# Mutating a helical minibinder against Acropora galectin-3-binding protein B

The starting design was a 72-residue minibinder that laid its first and fourth helices across strands and neighbouring loops of galectin-3-binding protein B from Acropora. The target sequence used may represent a single domain of that protein.

Target: MSLFIVTVRLAGINDTNVNYTGRVEVLHKGKWGKICRDGWDMNDVKVVCTQLGFKSALAEFVGIDIKDENVSIVISKVDCRGTESAWESCSRTDGHDNCVDDTGAQAMCEPSKLAIEIS

Starting design: LLSKVEIARQFIKKAKGGSSGEELRKFVSENVPEEIRERALEYLEKVLEGRRKNRNAMMIHIIHFVAFVFDN

Folding the sequences together gives this model.
């Protein structure tokens, strides 16, 4: 029996109702949190977008202020090669680790019709 | 010849990087397929209007531009 556990999501922008753009949040030690933006790049976004079922990555930072003061940074220094199947396989540091910017890592993925066909 | 992905990546980079309205219109005119080009230029004008307001308004309209490209 296989368990499929969702461990990454995009916190979308309230005004657009799109599922392929937003702040990257991860499930870490039972808690949803954001990733420190320091060092965040397209290789990291590629892994996240692929893990979410999108075909590719478009941008690593969308520059949108998402006001959710109850979401903390739980992971820092994510450094994917870009080929990993999930963010959990990338190197990283637990916790805030002196993150400069509390907005968190953001991503825009290629819109995908595959997600529409899954009921 | 640019794919939809490359059109989106380059448009996002140029718009966020402060490319002029004239440069962005040229990019759209040269790279977006002719049959959807007039509509794409309408989305671009909303991006430029949003830029004059603030970063969030610009990015919302960039998302709409990208969605239009992939829907057409």
């Amino acid at each position: 029996m296989s368990l499929f556990i969702v461990t990454v999501r995009l916190a979308g922008i309230n005004d657009t109702n799109v599922n392929y753009t937003g702040r990257v949040e991860v499930l870490h030690k039972g808690k949803w949190g954001k990733i420190c933006r320091d060092g965040w790049d397209m290789n990291d976004v590629k892994v996240v977008c692929t893990q979410l079922g999108f075909k590719s990555a478009l941008a690593e930072f969308v520059g949108i202020d998402i006001k959710d003061e109850n979401v903390s940074i739980v992971i820092s220094k994510v450094d994917c090669r870009g080929t990993e199947s999930a963010w959990e396989s990338c190197s990283r540091t637990d916790g805030h680790d002196n993150c400069v910017d509390d907005t968190g890592a953001q991503a825009m993925c290629e819109p995908s019709k595959l997600a529409i066909e899954i009921s | 010849l640019l794919s939809k992905v490359e059109i989106a990546r380059q448009f996002i980079k140029k718009a966020k990087g402060g490319s002029s309205g004239e440069e962005l219109r040229k990019f759209v005119s040269e790279n977006v397929p002719e049959e959807i080009r007039e509509r794409a230029l309408e989305y671009l004008e909303k991006v430029l209007e949003g830029r004059r307001k603030n970063r969030n308004a610009m990015m919302i309209h960039i998302i709409h531009f990208v969605a239009f490209v992939f829907d057409n």

Helix 1 lay along the target's strands at Ala57, Leu58, Ala59, Met108 and Glu110. Helix 4 ran from the target's loop at Gly63 and Ile64, past Thr16, Val18 and Tyr20, to Pro111. Every structure here, and every gain, loss or lack of change in binding, was computed rather than measured.

Each variant was built from and compared with the working design, the best one up to that point. Mutations always refer to the binder.

## R9V, I12R, K16M and I63T

In helix 1, Arg9 hydrogen-bonded to the backbone of target Ala57 and leaned on Leu58, Ile12 covered target Ala59 and Met108, and Lys16 grazed target Phe61 and Val62. In helix 4, Ile63 met target Val18, Tyr20 and Thr21. With all four replaced, the variant was predicted to bind far more weakly and had no reliable placement. Putting charged or polar groups where isoleucines had packed may have contributed.

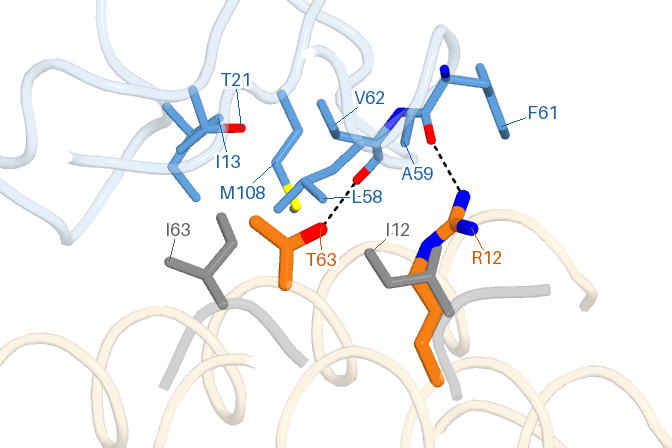
Binder mutations I63T and I12R, with old side chains in gray, new ones in orange, and target residues including Thr21, Ala59 and Met108 in blue. Only one of the repeated predictions is pictured each time, with dashes for its possible hydrogen bonds; some don't hold up in repeat predictions, and the text doesn't count them.

## V66F

Val66, in helix 4, made only light contact with target Leu58 and Met108. Phenylalanine here was predicted to make the design bind more weakly. The complex was too uncertain to read contacts from, but the ring may have lacked room against the strands.

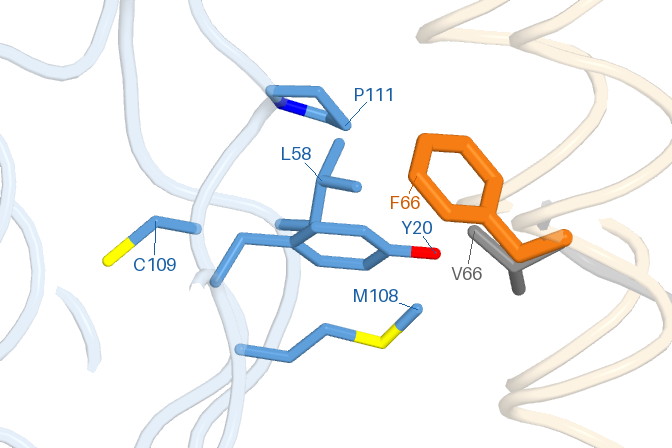
V66F beside target Tyr20, Leu58 and Met108.

## E34P, M59N, V66P and F70L

Glu34 sat in a binder loop with no lasting target contact. Along helix 4, Met59 rested on target Ile64, Val66 skimmed the strands, and Phe70 lay against target Leu58, Glu110 and Pro111. Predicted binding was much weaker after these mutations, and no dependable arrangement emerged. Proline at 66 could have disrupted the helix, although its effect was not isolated.

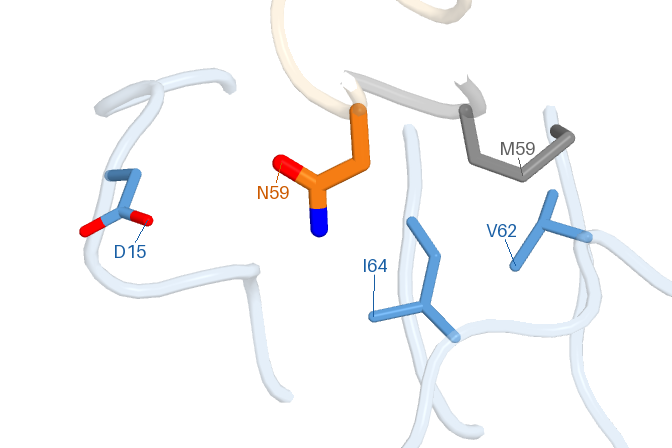
M59N near target Asp15, Val62 and Ile64, with the variant superimposed on the working design's pose.

## K16L, I60Y, A67V and F70S

Lys16 lay at the fringe of target Phe61 and Val62. In helix 4, Ile60 touched target Thr16, Ala67 just reached target Tyr20, and Phe70 covered the target patch around Pro111. This variant was predicted to bind more weakly.

It also sat differently. Leu16 met target Val62 and Gly63, while Tyr60 contacted target Leu114 and hydrogen-bonded to the Ala115 backbone. Val67 took over target Leu58 and Glu110, and Ser70 had no consistent partner. The new contacts apparently did not make up for the original fit.

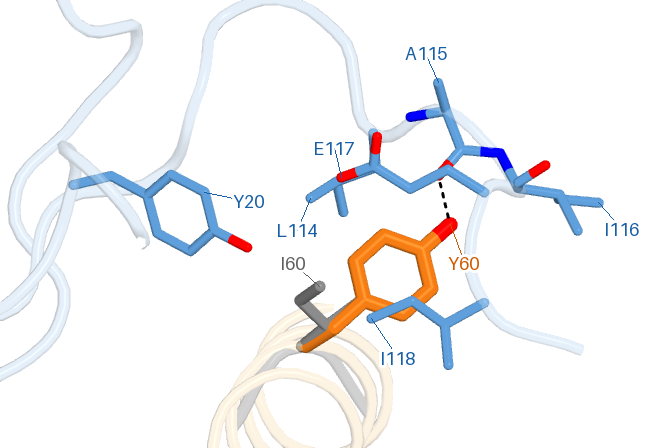
I60Y near target Leu114 and Ala115, with the earlier binder superimposed on the new pose.

## V66L

Val66, at the edge of target Leu58 and Met108, became leucine. The prediction was for far weaker binding, with no trustworthy bound structure. Leucine is only a little larger and suits helices well, so the result suggested a site sensitive to side-chain shape.

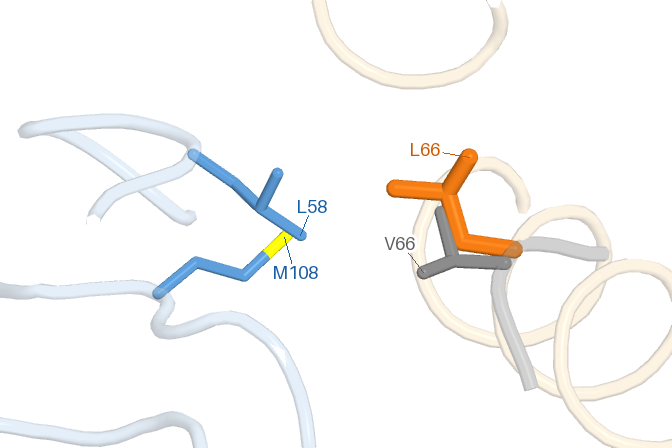
V66L next to target Leu58 and Met108.

## K16I, N56Y, A67W and F70I

Lys16 and Ala67 had only glancing contacts, whereas Asn56 in helix 4 rested on target Ile64 and Phe70 spanned target Leu58, Glu110 and Pro111. Together, the replacements were predicted to weaken binding.

Ile16 settled against target Phe61 and Val62, Tyr56 reached target Ile13, and Trp67 met target Pro111, leaving target Leu58 and Glu110 to Ile70. Every new side chain found a partner, so the contacts did not readily explain the loss.

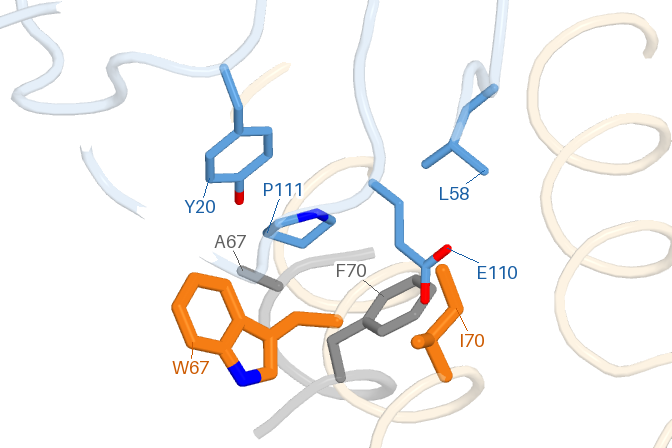
F70I and A67W with target Tyr20, Leu58, Glu110 and Pro111.

## V5H, K16V, N56H and F70H

Histidine replaced Val5, which touched target Glu110 from helix 1, as well as Asn56 by target Ile64 and Phe70 by target Pro111. The lightly engaged Lys16 became valine. The resulting design was predicted to bind more weakly, and its position was unresolved. Polar histidine rings may have been poor substitutes for nonpolar packing at 5 and 70.

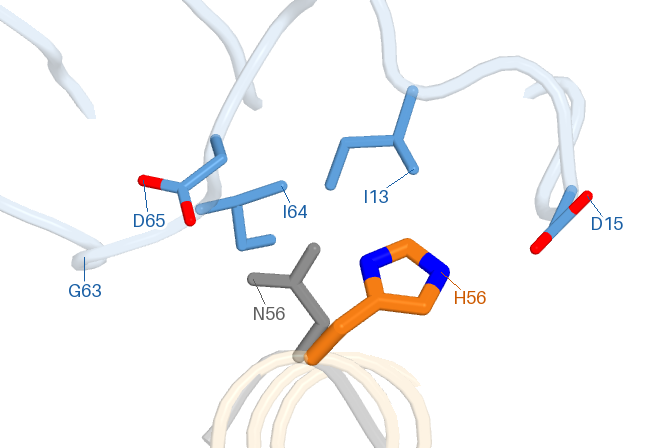
N56H near target Gly63, Ile64 and Asp65, with the variant overlaid on the working design's pose.

## I12T, I63R, A67F and F70E

Ile12 sat on target Ala59 and Met108, Ile63 and more loosely Ala67 faced target Tyr20, and Phe70 reached target Leu58 and Pro111. Computed binding fell sharply when they were mutated, and the binder could not be placed reliably. A plausible cause was the exchange of much of its hydrophobic face for polar and charged groups, which are costly to bury.

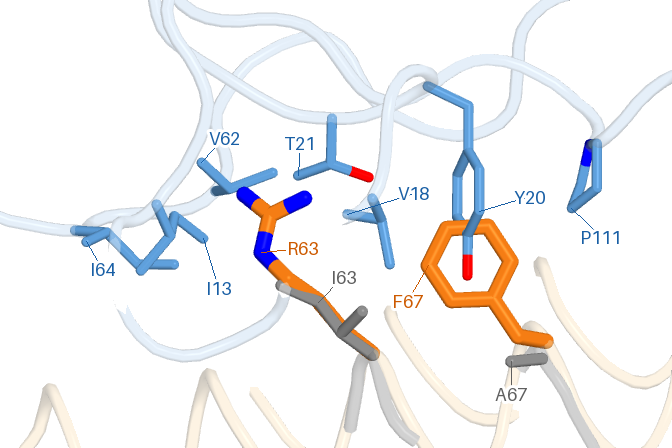
I63R and A67F by target Val18, Tyr20 and Thr21, with the variant overlaid on the working design's pose.

## V66Y

Tyrosine took the place of Val66 and its slight contact with target Leu58 and Met108. The variant was predicted to bind much more weakly and gave no convincing complex. Crowding was again plausible, but size alone could not explain why leucine had fared worse than phenylalanine.

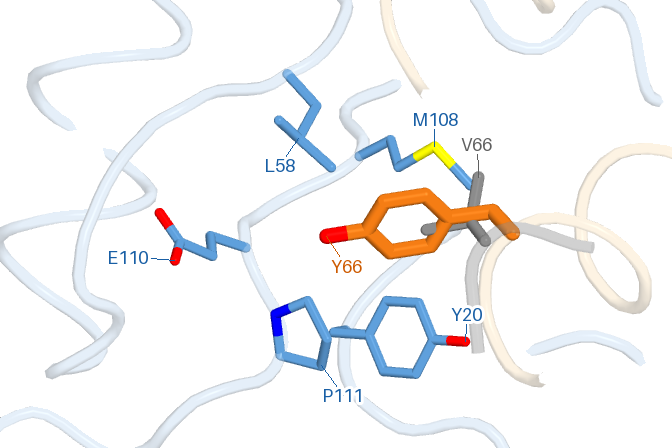
V66Y among target Tyr20, Leu58, Met108 and Glu110.

## I12K

Ile12, lying over target Ala59 and Met108, was changed to lysine alone. Far weaker binding was predicted. No new contacts could be assigned, but that nonpolar patch probably offered nothing to compensate a buried charge. This agreed with the earlier combinations containing arginine or threonine here.

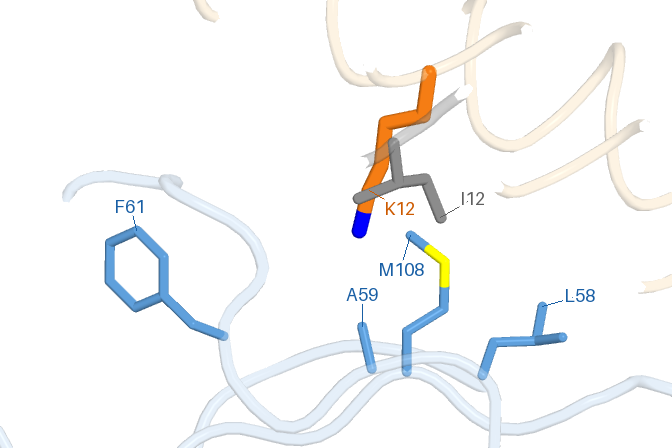
I12K facing target Leu58, Ala59, Phe61 and Met108.

## F70Y

This mutation added a hydroxyl to the ring that lay on target Leu58, Glu110 and Pro111. The design was predicted to bind more weakly. Of those partners, Tyr70 kept only Pro111. Elsewhere, binder Ile12 lost target Met108, binder Ile63 traded target Val18 for Met108, and binder Lys16 gained a salt bridge to target Glu60. The hydroxyl may have displaced the ring enough to disturb the surrounding packing.

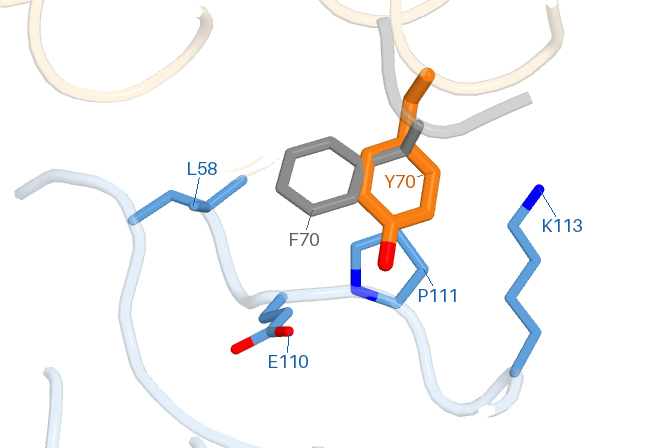
F70Y beside target Leu58, Glu110 and Pro111.

## I12V, N56W, I63F and V66I

Ile12 and, more faintly, Val66 touched target Met108, Asn56 met target Ile64, and Ile63 fitted against target Val18, Tyr20 and Thr21. The combination was predicted to bind far more weakly, with no well-defined docking. All the replacements were hydrophobic, which suggested that shape mattered as well as nonpolar character.

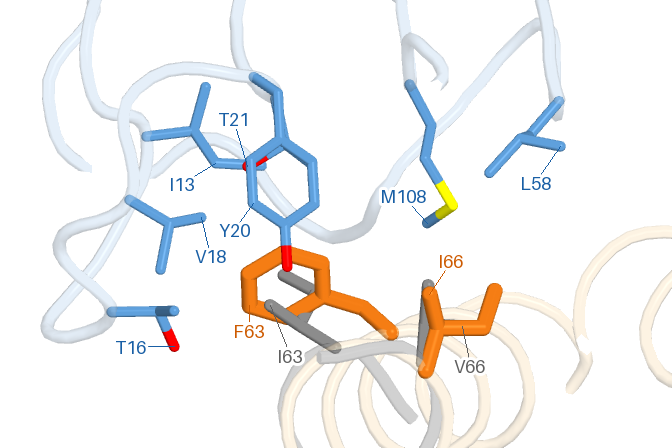
I63F and V66I near target Val18, Tyr20, Leu58 and Met108.

## I60M

Ile60, which rested on target Thr16, became methionine. Predicted binding was essentially unchanged, and the starting sequence remained the working design. Met60 only brushed that threonine, so close packing there seemed to contribute little.

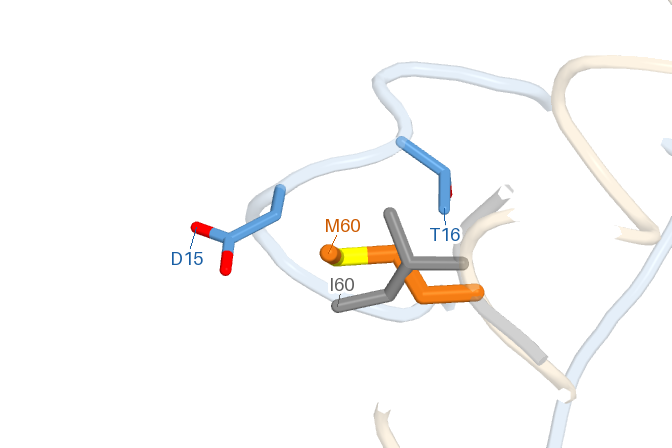
I60M next to target Asp15 and Thr16.

## M59Y

Met59, in contact with Ile64 in the target's loop, was replaced by tyrosine. This variant was predicted to bind more tightly and became the working design.

Tyr59 spread across target Phe61, Val62, Gly63 and Ile64, its broad ring probably covering this stretch better than the slender methionine had. Binder Lys16 also formed a salt bridge with target Glu60, binder Ile60 reached target Asn14, and binder Ile63 exchanged target Val18 for Thr16.

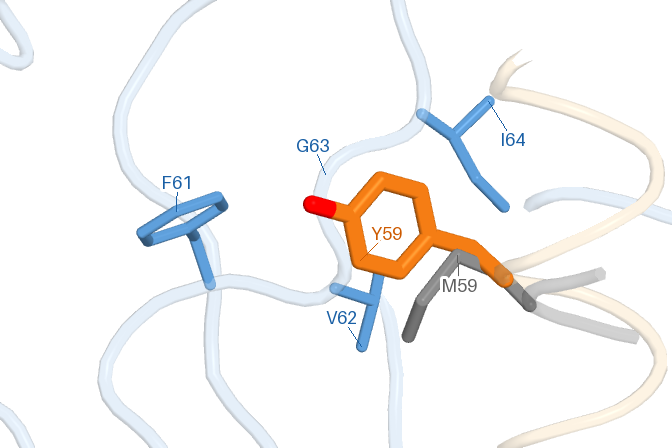
M59Y against target Phe61, Val62, Gly63 and Ile64.

## H64K

His64 in helix 4 made marginal contact with target Thr16. With lysine there, the design was predicted to bind about as tightly as before, and the mutation was not kept. Lys64 grazed target Asp15 without forming a salt bridge. Binder Lys16 gained a hydrogen bond to the target Glu60 backbone, while binder Tyr59 lost target Val62 and Gly63 and binder Ile60 lost target Asn14. These changes may have cancelled out.

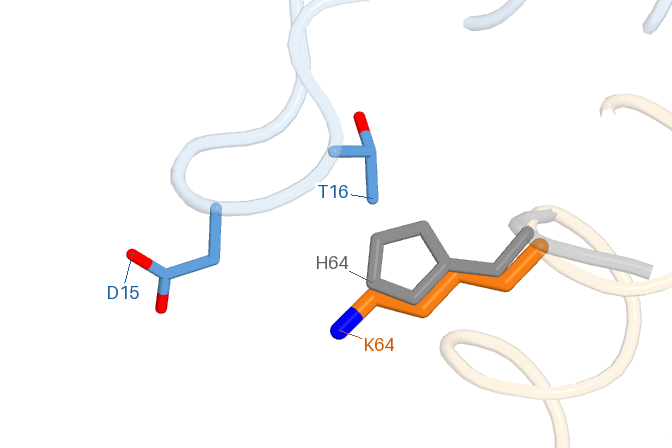
H64K near target Asp15 and Thr16.

## R55D, N56K, Y59S and F70Y

In helix 4, Arg55 skirted target Gly63 and Asp65, and Asn56 touched target Ile64 and hydrogen-bonded to the Asp65 backbone. Tyr59 covered target Phe61 through Ile64, and Phe70 retained its original partners. Mutating all four gave weaker predicted binding.

Asp55 stayed peripheral, and Lys56 formed a salt bridge with target Asp15. Ser59 kept target Ile64 and hydrogen-bonded to the Val62 backbone, and Tyr70 hydrogen-bonded to target Glu110 but left Leu58. Binder Lys16 lost its salt bridge. The added polar contacts apparently did not repay these losses and the missing ring at 59, and F70Y had already been unfavorable alone.

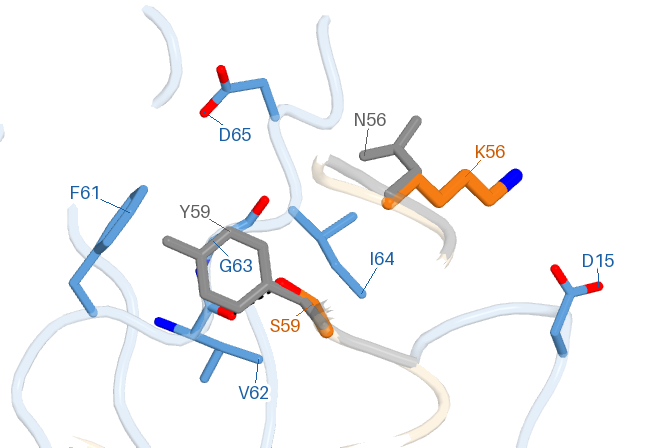
Y59S and N56K with target Asp15, Phe61, Val62 and Ile64.

## N56A, H61Q, F70L and D71E

Asn56 engaged target Ile64 and Asp65, and Phe70 lay on target Leu58, Glu110 and Pro111. Binder His61 and Asp71, also in helix 4, had no persistent partners. The variant was predicted to bind far more tightly, and all four mutations joined M59Y in the working design.

The binder shifted. Leu70 now met target Tyr20 and Pro111, while Glu71 lay against target Val18 and hydrogen-bonded to Tyr20. Ala56 made only light contact, and Gln61 stayed out of the interface. Binder Arg9 gained a salt bridge to target Glu110, Lys16 a hydrogen bond to the target Glu60 backbone, and Ile60 a contact with target Ile64. Binder Ala8 left target Leu58, and Tyr59 left target Val62 and Gly63.

Glutamate's longer reach and the smaller side chains at 56 and 70 may have allowed this seating. No single mutation could be credited, and F70L had also appeared in the poorly performing proline variant.

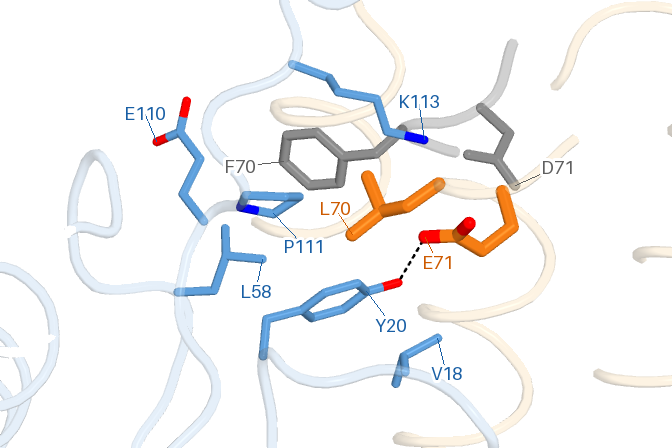
F70L and D71E beside target Val18, Tyr20 and Pro111.

## K4I, K16E, V66F and E71I

Lys4 in helix 1 had no regular partner, and Lys16 held target Glu60 through a salt bridge and a backbone hydrogen bond. Val66 now sat against target Met108, and Glu71 engaged target Val18 and Tyr20. These mutations were predicted to weaken binding greatly and were not carried forward. No credible complex emerged. Repulsion between binder Glu16 and target Glu60, a poor fit at 66 and loss of the hydrogen bond from 71 could each have contributed.

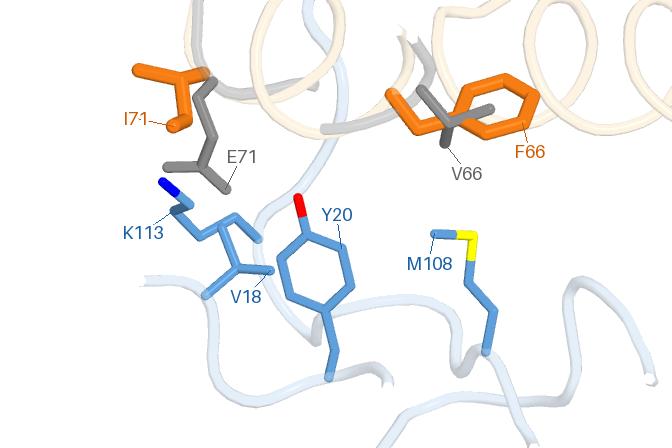
E71I and V66F near target Val18, Tyr20 and Met108, with the variant superimposed on the working design's pose.

## The design with N56A, M59Y, H61Q, F70L and D71E

The best design overall was: LLSKVEIARQFIKKAKGGSSGEELRKFVSENVPEEIRERALEYLEKVLEGRRKNRAAMYIQIIHFVAFVLEN

It was predicted to bind far more tightly than the starting design, and its interface was modelled with confidence.

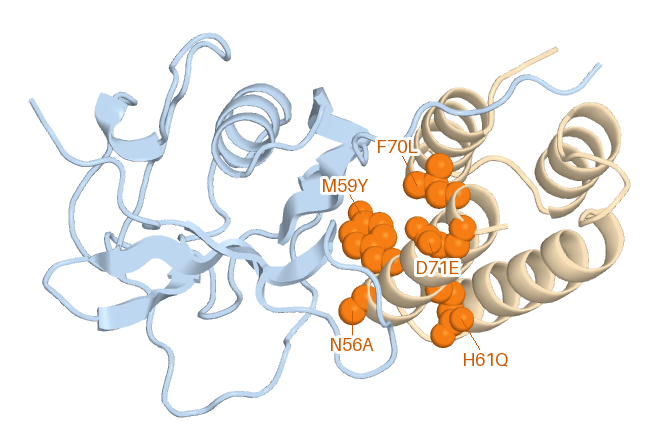
The whole final complex, with the target in pale blue, the binder in pale orange, and side chains that differ from the start as orange spheres.

## What the predictions favored

The predictions favored a closely fitted hydrophobic center. Binder Ile12 covered target Leu58 and Ala59, binder Ile63 met target Ile13, Phe61 and Met108, and binder Val66 also rested on Met108. Binder Ile60, Ile62 and Ala67 extended this surface. Tyrosine at 59, over target Phe61 and Ile64, was the only mutation to improve predicted binding by itself.

Around that center, the favored design paired binder Arg9 and Lys16 with target Glu110 and Glu60, respectively. It also placed an aliphatic Leu70 and a hydrogen-bonding Glu71 against target Tyr20, although the support for these came from a combination.

The predictions argued against a positive charge at binder position 12, leucine or aromatic rings at 66, and tyrosine at 70. Combined mutations also cautioned, less directly, against replacing Ile63 or putting proline in helix 4. Positions 60 and 64 each tolerated the single mutation tried, but across the center the safest choice was to preserve both the shape and the nonpolar character of the side chains.